Engineer: The target is a PPOX class probable F420-dependent enzyme from Actinomycetes.

Target sequence: MLSPDVRALFEGPNYAHVATVGPDGSPHSVPLWVGVEGDRIAFLTGPGSRKARNLARDPRVALSITAHDNPFTMATVRGTVELLDGEAAWEIIDRISRKYTGEPYPRGEERVVFLVEPAHALAVNFG

Starting nanobody, numbered sequentially along the chain: EVQLVESGGGVVQPGGSLRLSCAASGFDLEMYSMHWVRQAPGKGPEWVSSIIGDDGPKLYADSVKGRFTISRDNSKNTLYLQMNSLRPEDTALYYCARTPLGPIRPEDILGRIDYSSQGTLVTVSS

Here is the predicted structure of the unmutated complex.
């Protein structure tokens, strides 16, 4: 379950950094768009991306997020992912896109959603 | 130091193609939004195309949709613009630029650029 402070960070237009595990156990981390869907965190990616390939092999994920307008407000989440594709995924993708750009996500490329089931989540404010 | 160095400009016939490259150093492309901007003779800068972060959308100005394709190769830290079906009105100085990550609309991009390349001239003429 996401506390209000964690939820607020993932609902805002902040970039999260996602960490996934590669085939040799090495970490991979990149910033991306996120959203909240019920008690789960959502992000979108191309189905052939490194993070998507990593998550197909090993569904463990970690996310860190910092408020874009306050670098002392941040959260971390660990959990596992479930893949969502098709029209249900595109509804989530459009909600995420509107949050960051004000517009639905342009069609033309394949995209999927990963839904993060949180196992641990913590928000902190250092200052 | 942050540097963006573009190449690939030149003179082409209408209907021709060019591929522009923009090599980045001092930062990783996947940590920023990356853009192509052009400036035609006697005109102000015009946003052309963007890749928003690592997995965000690829966006195009209406004037280039269907003809231009933005891409990047993170292993080479290089941004590309494939320009097909070129027209005389595409003649311009083309440069690549970056913006910090954050909420970005295409109309706001030019005002948020923190680093850009010098530019490479593309001339489309008979």
């Amino acid at each position: 379950m996401l506390s209000p402070d964690v939820r607020a960070l993932f609902e805002g237009p902040n970039y999260a950094h996602v960490a996934t595990v590669g085939p040799d156990g090495s970490p991979h981390s990149v910033p991306l768009w996120v959203g909240v869907e019920g008690d789960r965190i959502a992000f979108l990616t191309g189905p052939g991306s490194r993070k998507a390939r990593n998550l197909a092999r090993d569904p463990r994920v970690a996310l860190s997020i910092t408020a874009h307008d306050n670098p002392f407000t941040m959260a971390t989440v660990r959990g596992t992912v479930e893949l969502l594709d098709g029209e249900a995924a595109w509804e989530i993708i459009d909600r995420i896109s509107r949050k960051y750009t004000g517009e639905p996500y342009p069609r033309g490329e394949e995209r999927v959603v990963f839904l993060v089931e949180p196992a641990h989540a913590l928000a902190v404010n250092f200052g | 130091e942050v540097q963006l160095v573009e190449s690939g400009g030149g003179v082409v016939q209408p209907g021709g193609s060019l591929r522009l490259s923009c090599a980045a150093s001092g930062f990783d492309l996947e940590m920023y939004s990356m853009h192509w901007v052009r400036q035609a003779p006697g005109k102000g800068p015009e946003w052309v195309s963007s890749i928003i972060g690592d997995d965000g959308p690829k966006l195009y100005a209406d004037s280039v949709k269907g003809r231009f394709t933005i891409s990047r190769d993170n292993s080479k830290n290089t941004l590309y613009l494939q320009m097909n079906s070129l027209r005389p009105e595409d003649t311009a100085l083309y440069y690549c630029a970056r913006t910090p990550l954050g909420p970005i609309r295409p109309e706001d991009i030019l005002g948020r650029i923190d680093y850009s390349s010098q530019g490479t001239l593309v001339t489309v003429s008979s």

Analyst: The structures and binding outcomes here are model predictions, so experiments might show something different.

Engineer: The first trial is G102→T, at a binder glycine that only grazes target Y15. How is this edit predicted to change binding?

Analyst: It leaves predicted binding about as it is. The threonine makes a backbone hydrogen bond to target Y15, and binder P103 also settles against that tyrosine. The added contacts bring no clear benefit, so the starting design remains the current lead.

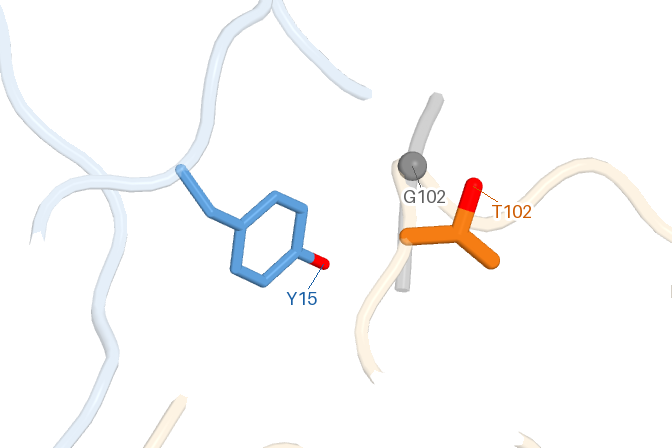
G102→T beside target Y15, with the old residue in gray, the new one in orange and the target in blue. Dashes in these pictures mark polar contacts in a single prediction; the description keeps to bonds found in a majority of the models.

Engineer: Binder I52 rests against target W33. Would you label I52→L a gain, a loss or neutral?

Analyst: A large predicted gain. Leucine lies against the same tryptophan, while binder D54 loses its contact with target V30. Those contacts don't explain the improvement, though moving the side chain's branch farther from the backbone may fit the aromatic ring better. This variant becomes the current lead.

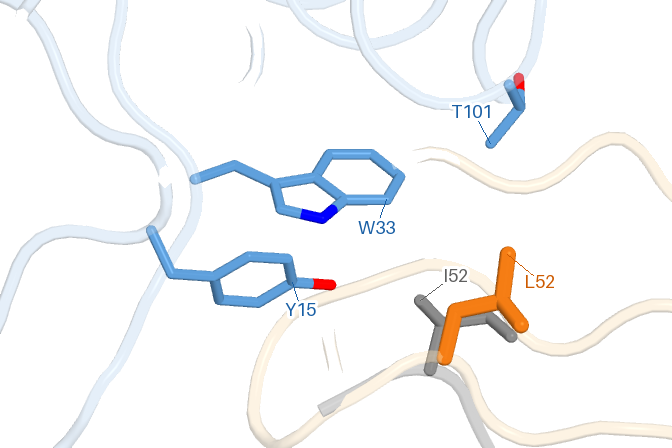
I52→L with target Y15, W33 and T101.

Engineer: Binder P57 nestles among target W33, Y105 and P106. With P57→F, is binding increased, decreased or unchanged?

Analyst: Sharply decreased, in the prediction. No reliable binding arrangement emerges, so there are no new contacts to describe. Proline is compact and restrains the backbone, and phenylalanine may be too bulky or leave the loop too loose. The current lead keeps P57.

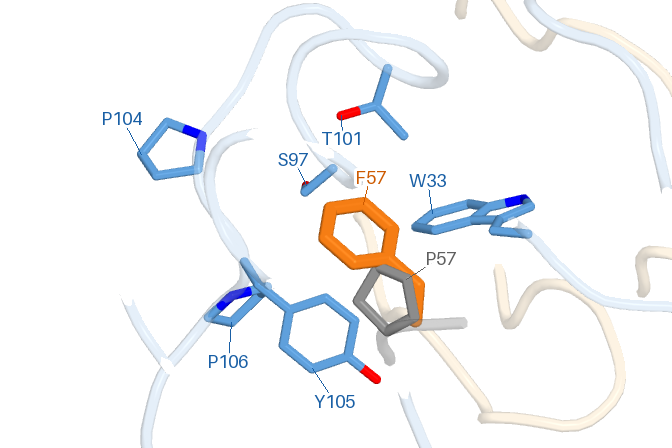
P57→F among target residues including W33, Y105 and P106.

Engineer: L52→R replaces the binder leucine lying against target W33. What does that do to binding?

Analyst: It severely erodes predicted binding. The nanobody can no longer be placed on the target with confidence. A long, charged side chain probably suits this hydrophobic contact poorly, and leucine stays.

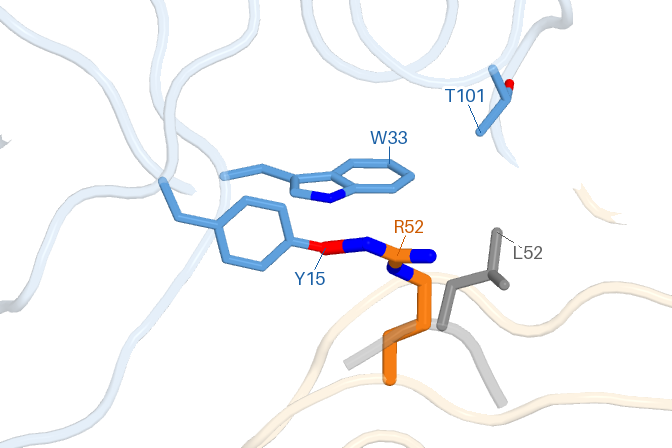
L52→R with target Y15, W33 and T101.

Engineer: L52→D puts an acid in place of that same leucine on target W33. Gain, loss or neutral?

Analyst: A large computed loss. Aspartate hydrogen-bonds to target Y15 and W33 and sits against Y15. Meanwhile, binder D55 loses its salt bridge to target K51 and ends up near the like charge of target E109. The new hydrogen bonds probably cannot repay that disruption and the cost of stripping water from a carboxylate.

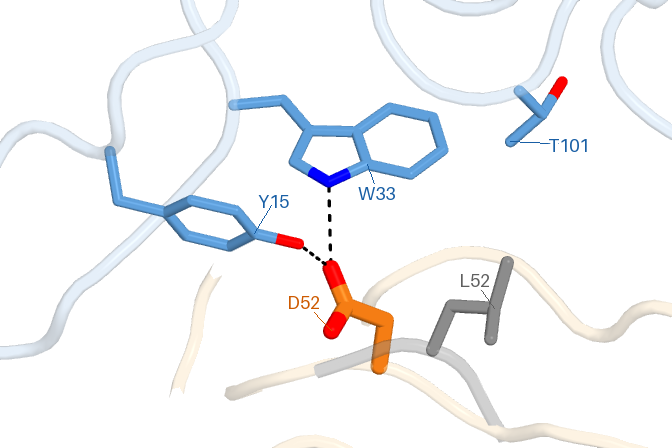
L52→D with target Y15, W33 and T101.

Engineer: How would you classify L52→N, which trades the leucine touching target W33 for an uncharged amide?

Analyst: Predicted binding is greatly decreased, and no dependable pose emerges. Asparagine is close to leucine in size and has no net charge, so the likely problem shared by arginine, aspartate and asparagine is polarity. The current lead retains L52.

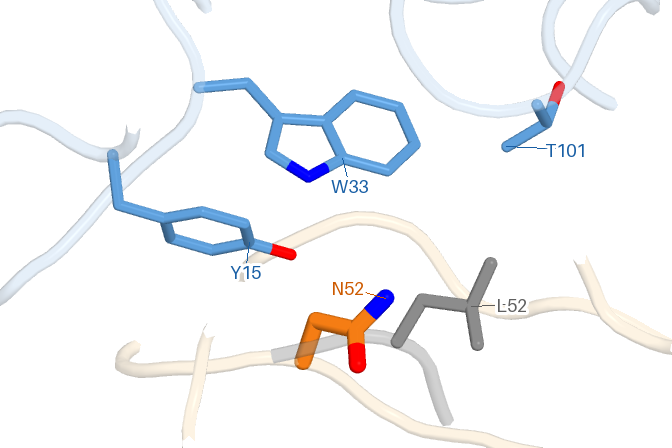
L52→N with target Y15, W33 and T101.

Engineer: In the current lead, binder P103 fits against target P13, H68 and Y100. Briefly, how does P103→L change binding?

Analyst: It erodes modelled binding. Leucine contacts target Y15 instead, and the nanobody shifts. Binder E30 gains a salt bridge to target R50, but binder M31 and L52 come away from target P31 and W33. The proline may help seat the wider interface, and it stays.

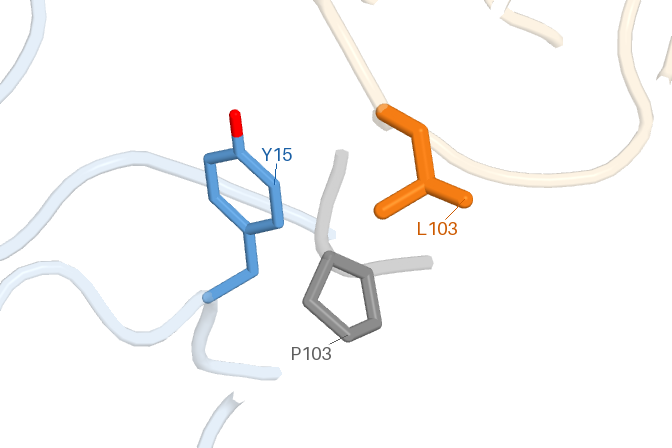
P103→L near target Y15, with the old binder overlaid on the new pose.

Engineer: Binder I104 shares a backbone-to-backbone hydrogen bond with target Y100. What label does I104→R get?

Analyst: A heavy predicted loss. Arginine only brushes target Y15 and Y100, and that hydrogen bond is gone. Binder D55 also trades its salt bridge with target K51 for one with R111. Even a backbone contact can depend on the side chain, perhaps here because isoleucine helps position the loop. I104 is kept.

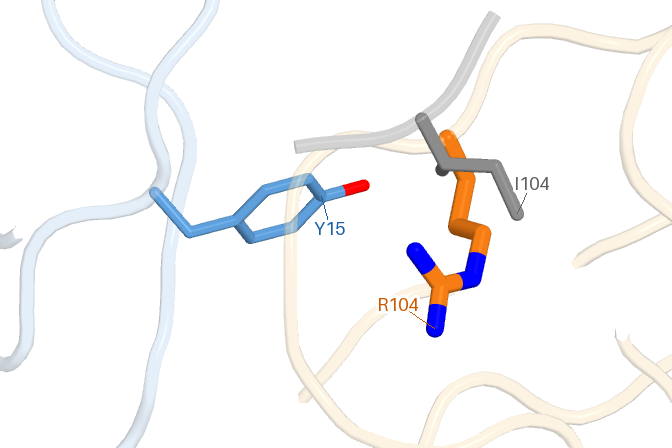
I104→R near target Y15, with the old binder overlaid on the new pose.

Engineer: P57→I changes the binder proline that meets target W33, Y105 and P106. Is binding increased, decreased or unchanged?

Analyst: Greatly decreased, by prediction, with no trustworthy placement of the binder. Both an aliphatic and an aromatic replacement fare badly, which suggests that hydrophobicity is not enough and that proline's shape or rigidity matters. The edit is dropped.

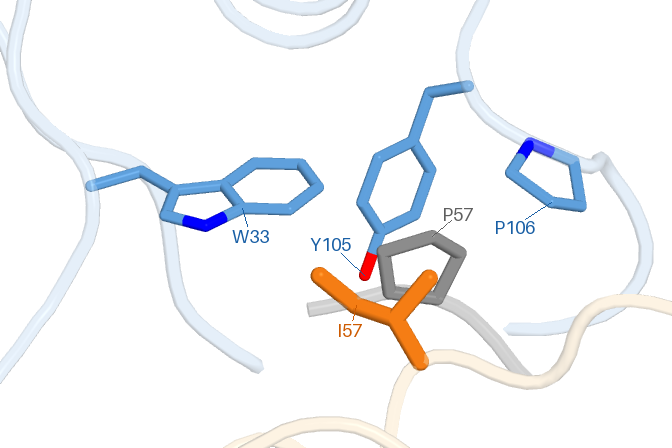
P57→I with target W33, Y105 and P106.

Engineer: P103→W puts an indole where the binder's proline meets target P13, H68 and Y100. How does binding respond?

Analyst: It is expected to weaken greatly. Tryptophan leans on target Y100 and T101 but gives up P13 and H68, and binder D55 loses its salt bridge to target K51. The larger ring seems unable to occupy the proline's place, so the current lead stands.

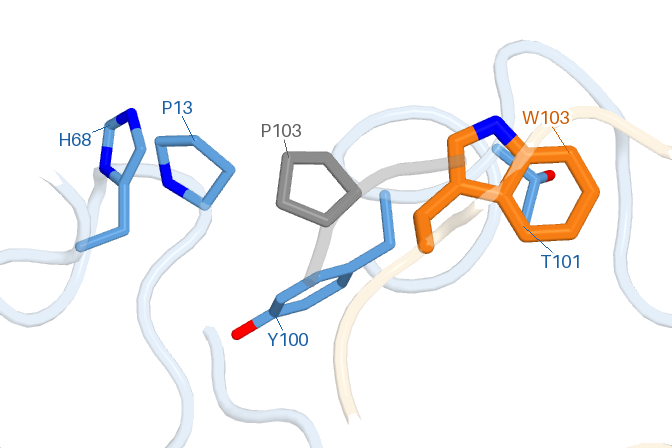
P103→W with target P13, H68, Y100 and T101.

Engineer: Binder D55 touches and hydrogen-bonds to target T45, forms a salt bridge with K51, and makes backbone hydrogen bonds to Y105 and R111. Is D55→K a gain, a loss or neutral?

Analyst: A large modelled loss. The complex has no convincing arrangement. Reversing the charge would put a lysine beside target K51, probably replacing attraction with repulsion and upsetting the surrounding hydrogen bonds. D55 stays.

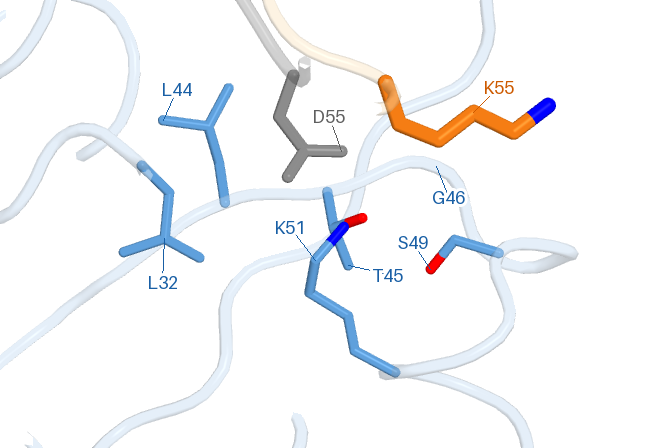
D55→K among target residues including T45, G46 and K51.

Engineer: Binder D108 has no consistent contact with the target. How do you classify the effect of D108→E?

Analyst: Predicted binding is increased. Glutamate makes no lasting target contact either, so the contacts don't account for the result. The edit keeps the charge and lengthens the side chain by a methylene, and any effect may be indirect. E108 joins L52 in the current lead.

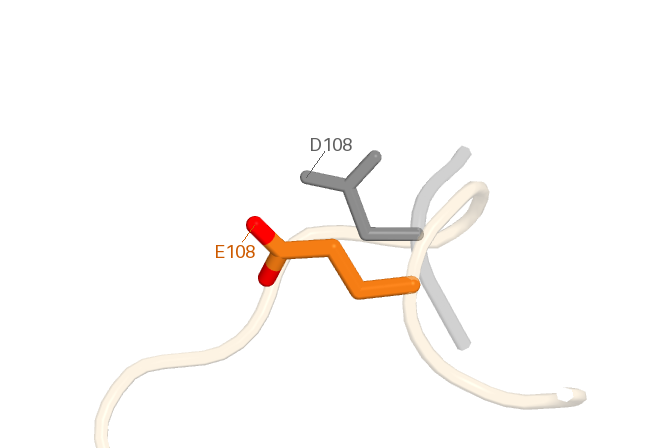
D108→E, with no target residue close enough to be drawn.

Engineer: Binder S33 also lacks a regular partner on the target. How does S33→D change binding?

Analyst: It erodes computed binding. Aspartate just skims target Y15, while binder G56 loses its backbone hydrogen bond to target Y105 and binder P103 parts from target Y100. Extra size or charge here may disturb the neighbouring loops. The serine is retained.

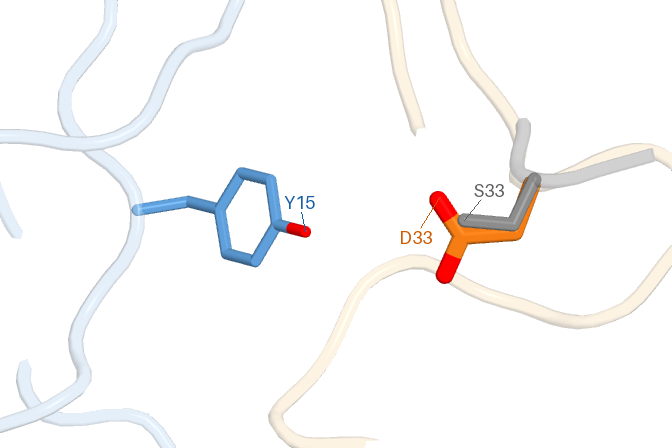
S33→D beside target Y15.

Engineer: The binder's own P106 makes no persistent target contact. Would you call P106→R a gain, a loss or neutral?

Analyst: A predicted gain. Arginine reaches target E103, lying against it and forming a salt bridge. Its length and positive charge probably let it use an acidic partner that proline could not. The current lead now carries L52, R106 and E108.

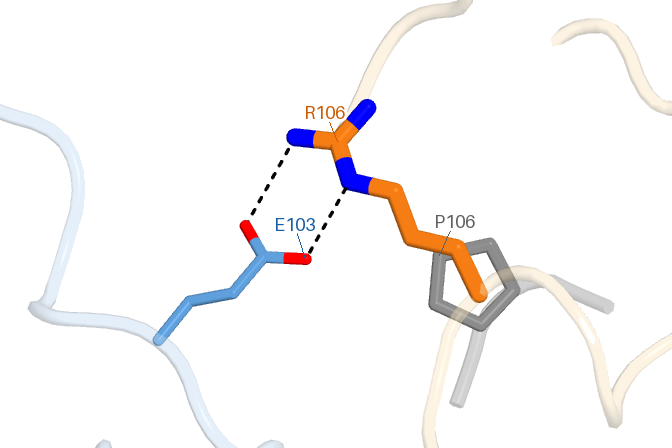
Binder P106→R beside target E103.

Engineer: In the current lead, binder S33 lightly brushes target Y15. Does S33→V leave binding increased, decreased or unchanged?

Analyst: Strongly decreased, in the model. Valine finds no stable target contact, and the pose moves. Binder E30 picks up target H28 and V30, but binder D55 loses its hold on target T45 and K51. Taken with the aspartate result, this suggests that the position suits a small residue like serine, which stays.

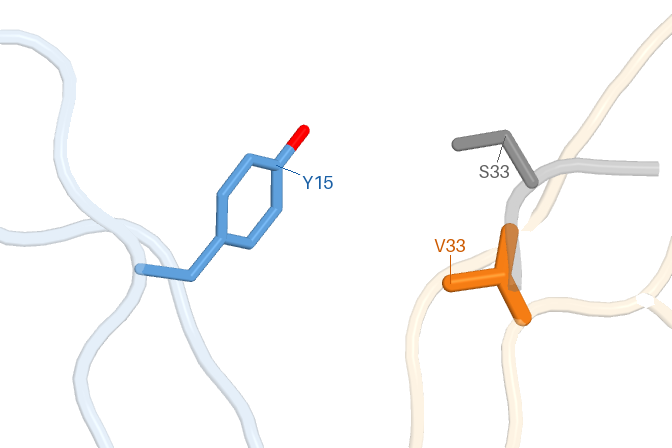
S33→V beside target Y15.

Engineer: P103→M puts a flexible hydrophobic chain where the binder's proline touches target P13, H68 and Y100. What happens to binding?

Analyst: Predicted binding falls steeply. Methionine keeps only target P13, and binder R106 no longer lies snugly against target E103. A flexible chain apparently cannot reproduce the fit of the ring, so the edit is not carried forward.

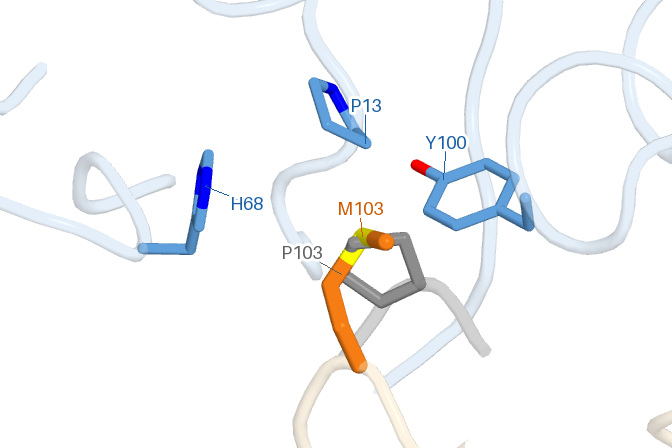
P103→M with target P13, H68 and Y100.

Engineer: P103→G removes the binder side chain that rests on target P13, H68 and Y100. Which label applies?

Analyst: Loss, and a large one in the prediction. Glycine makes only glancing contact with target Y15 and Y100, and binder D55 and G56 lose their backbone hydrogen bonds to target Y105. Excess bulk therefore cannot be the whole problem at this position. The ring probably supplies both contact surface and stiffness, and it is kept.

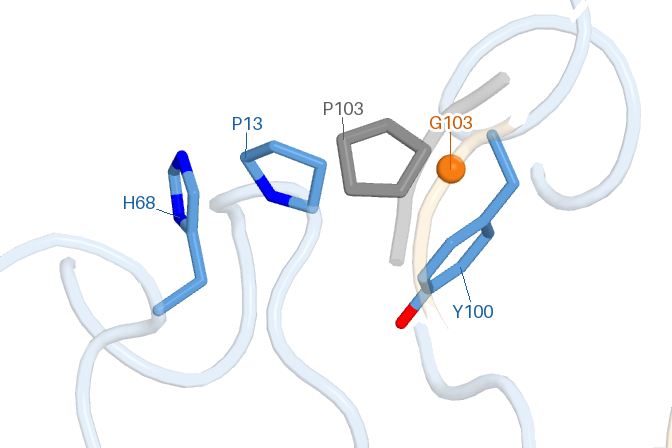
P103→G with target P13, H68 and Y100.

Engineer: P103→K places a positive charge at the binder site that meets target P13, H68 and Y100. How do you classify it?

Analyst: Expected binding is greatly decreased. Lysine reaches target P13 and Y100 but not H68, and binder R106 loses its close packing with target E103. Every replacement tried here gives up target H68, which supports the idea that proline's particular shape matters. The current lead is unchanged.

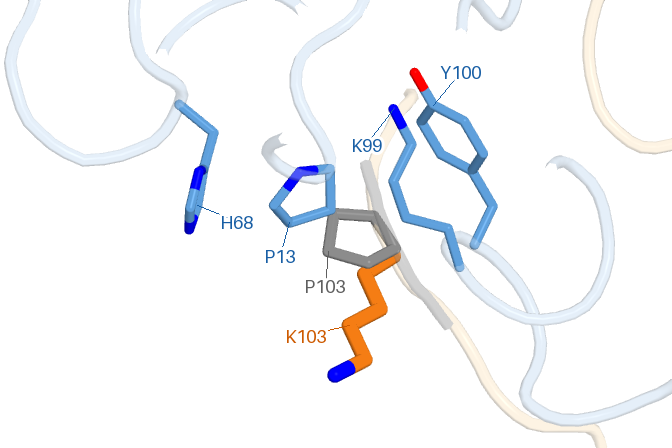
P103→K with target P13, H68, K99 and Y100.

Engineer: Which design comes out best overall?

Analyst: The one carrying I52→L/P106→R/D108→E. It is predicted to bind far better than the starting nanobody, and its interface is modelled with confidence.

Its sequence is: EVQLVESGGGVVQPGGSLRLSCAASGFDLEMYSMHWVRQAPGKGPEWVSSILGDDGPKLYADSVKGRFTISRDNSKNTLYLQMNSLRPEDTALYYCARTPLGPIRREEILGRIDYSSQGTLVTVSS

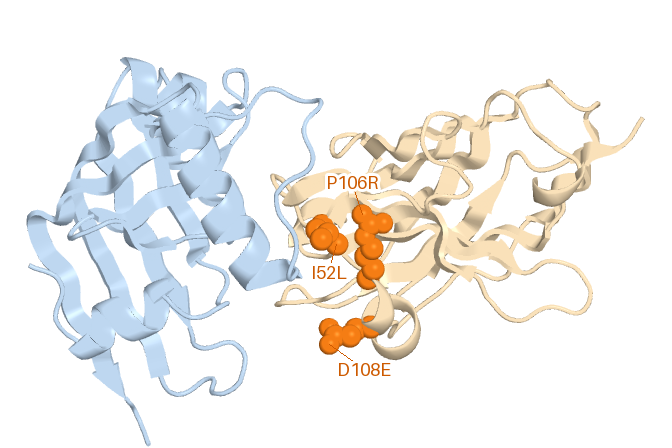
The whole final complex, with the target in pale blue, the binder in pale orange and the side chains that differ from the start as orange spheres.

Engineer: What does this target want from a binder?

Analyst: The predictions favor closely fitting hydrophobic side chains against its loops. Binder position 52 does best with leucine on target W33. Proline is preferred at binder position 57, against target W33, Y105 and P106, and at binder position 103, against target P13, H68 and Y100. Binder M31 and L101 cover target P31, and binder L59 meets target P106, though no trial tests those positions.

They also favor complementary charges around that packing. Binder D55 ties together target T45 and K51, and binder R106 pairs with target E103. Binder D54 and K58, both unedited, add salt bridges to target K51 and E109, respectively. Backbone hydrogen bonds link binder D55 and G56 to target Y105, and binder I104 to target Y100. Glutamate is favored over aspartate at binder position 108, with no contact to explain it.

On the binder, the predictions argue against polar residues at 52, replacing the prolines at 57 and 103, reversing the charge at 55, arginine at 104, and aspartate or valine at 33. Several weaker-predicted variants gain hydrogen bonds or salt bridges while losing established ones, so a new contact looks most useful when the rest of the interface stays in place.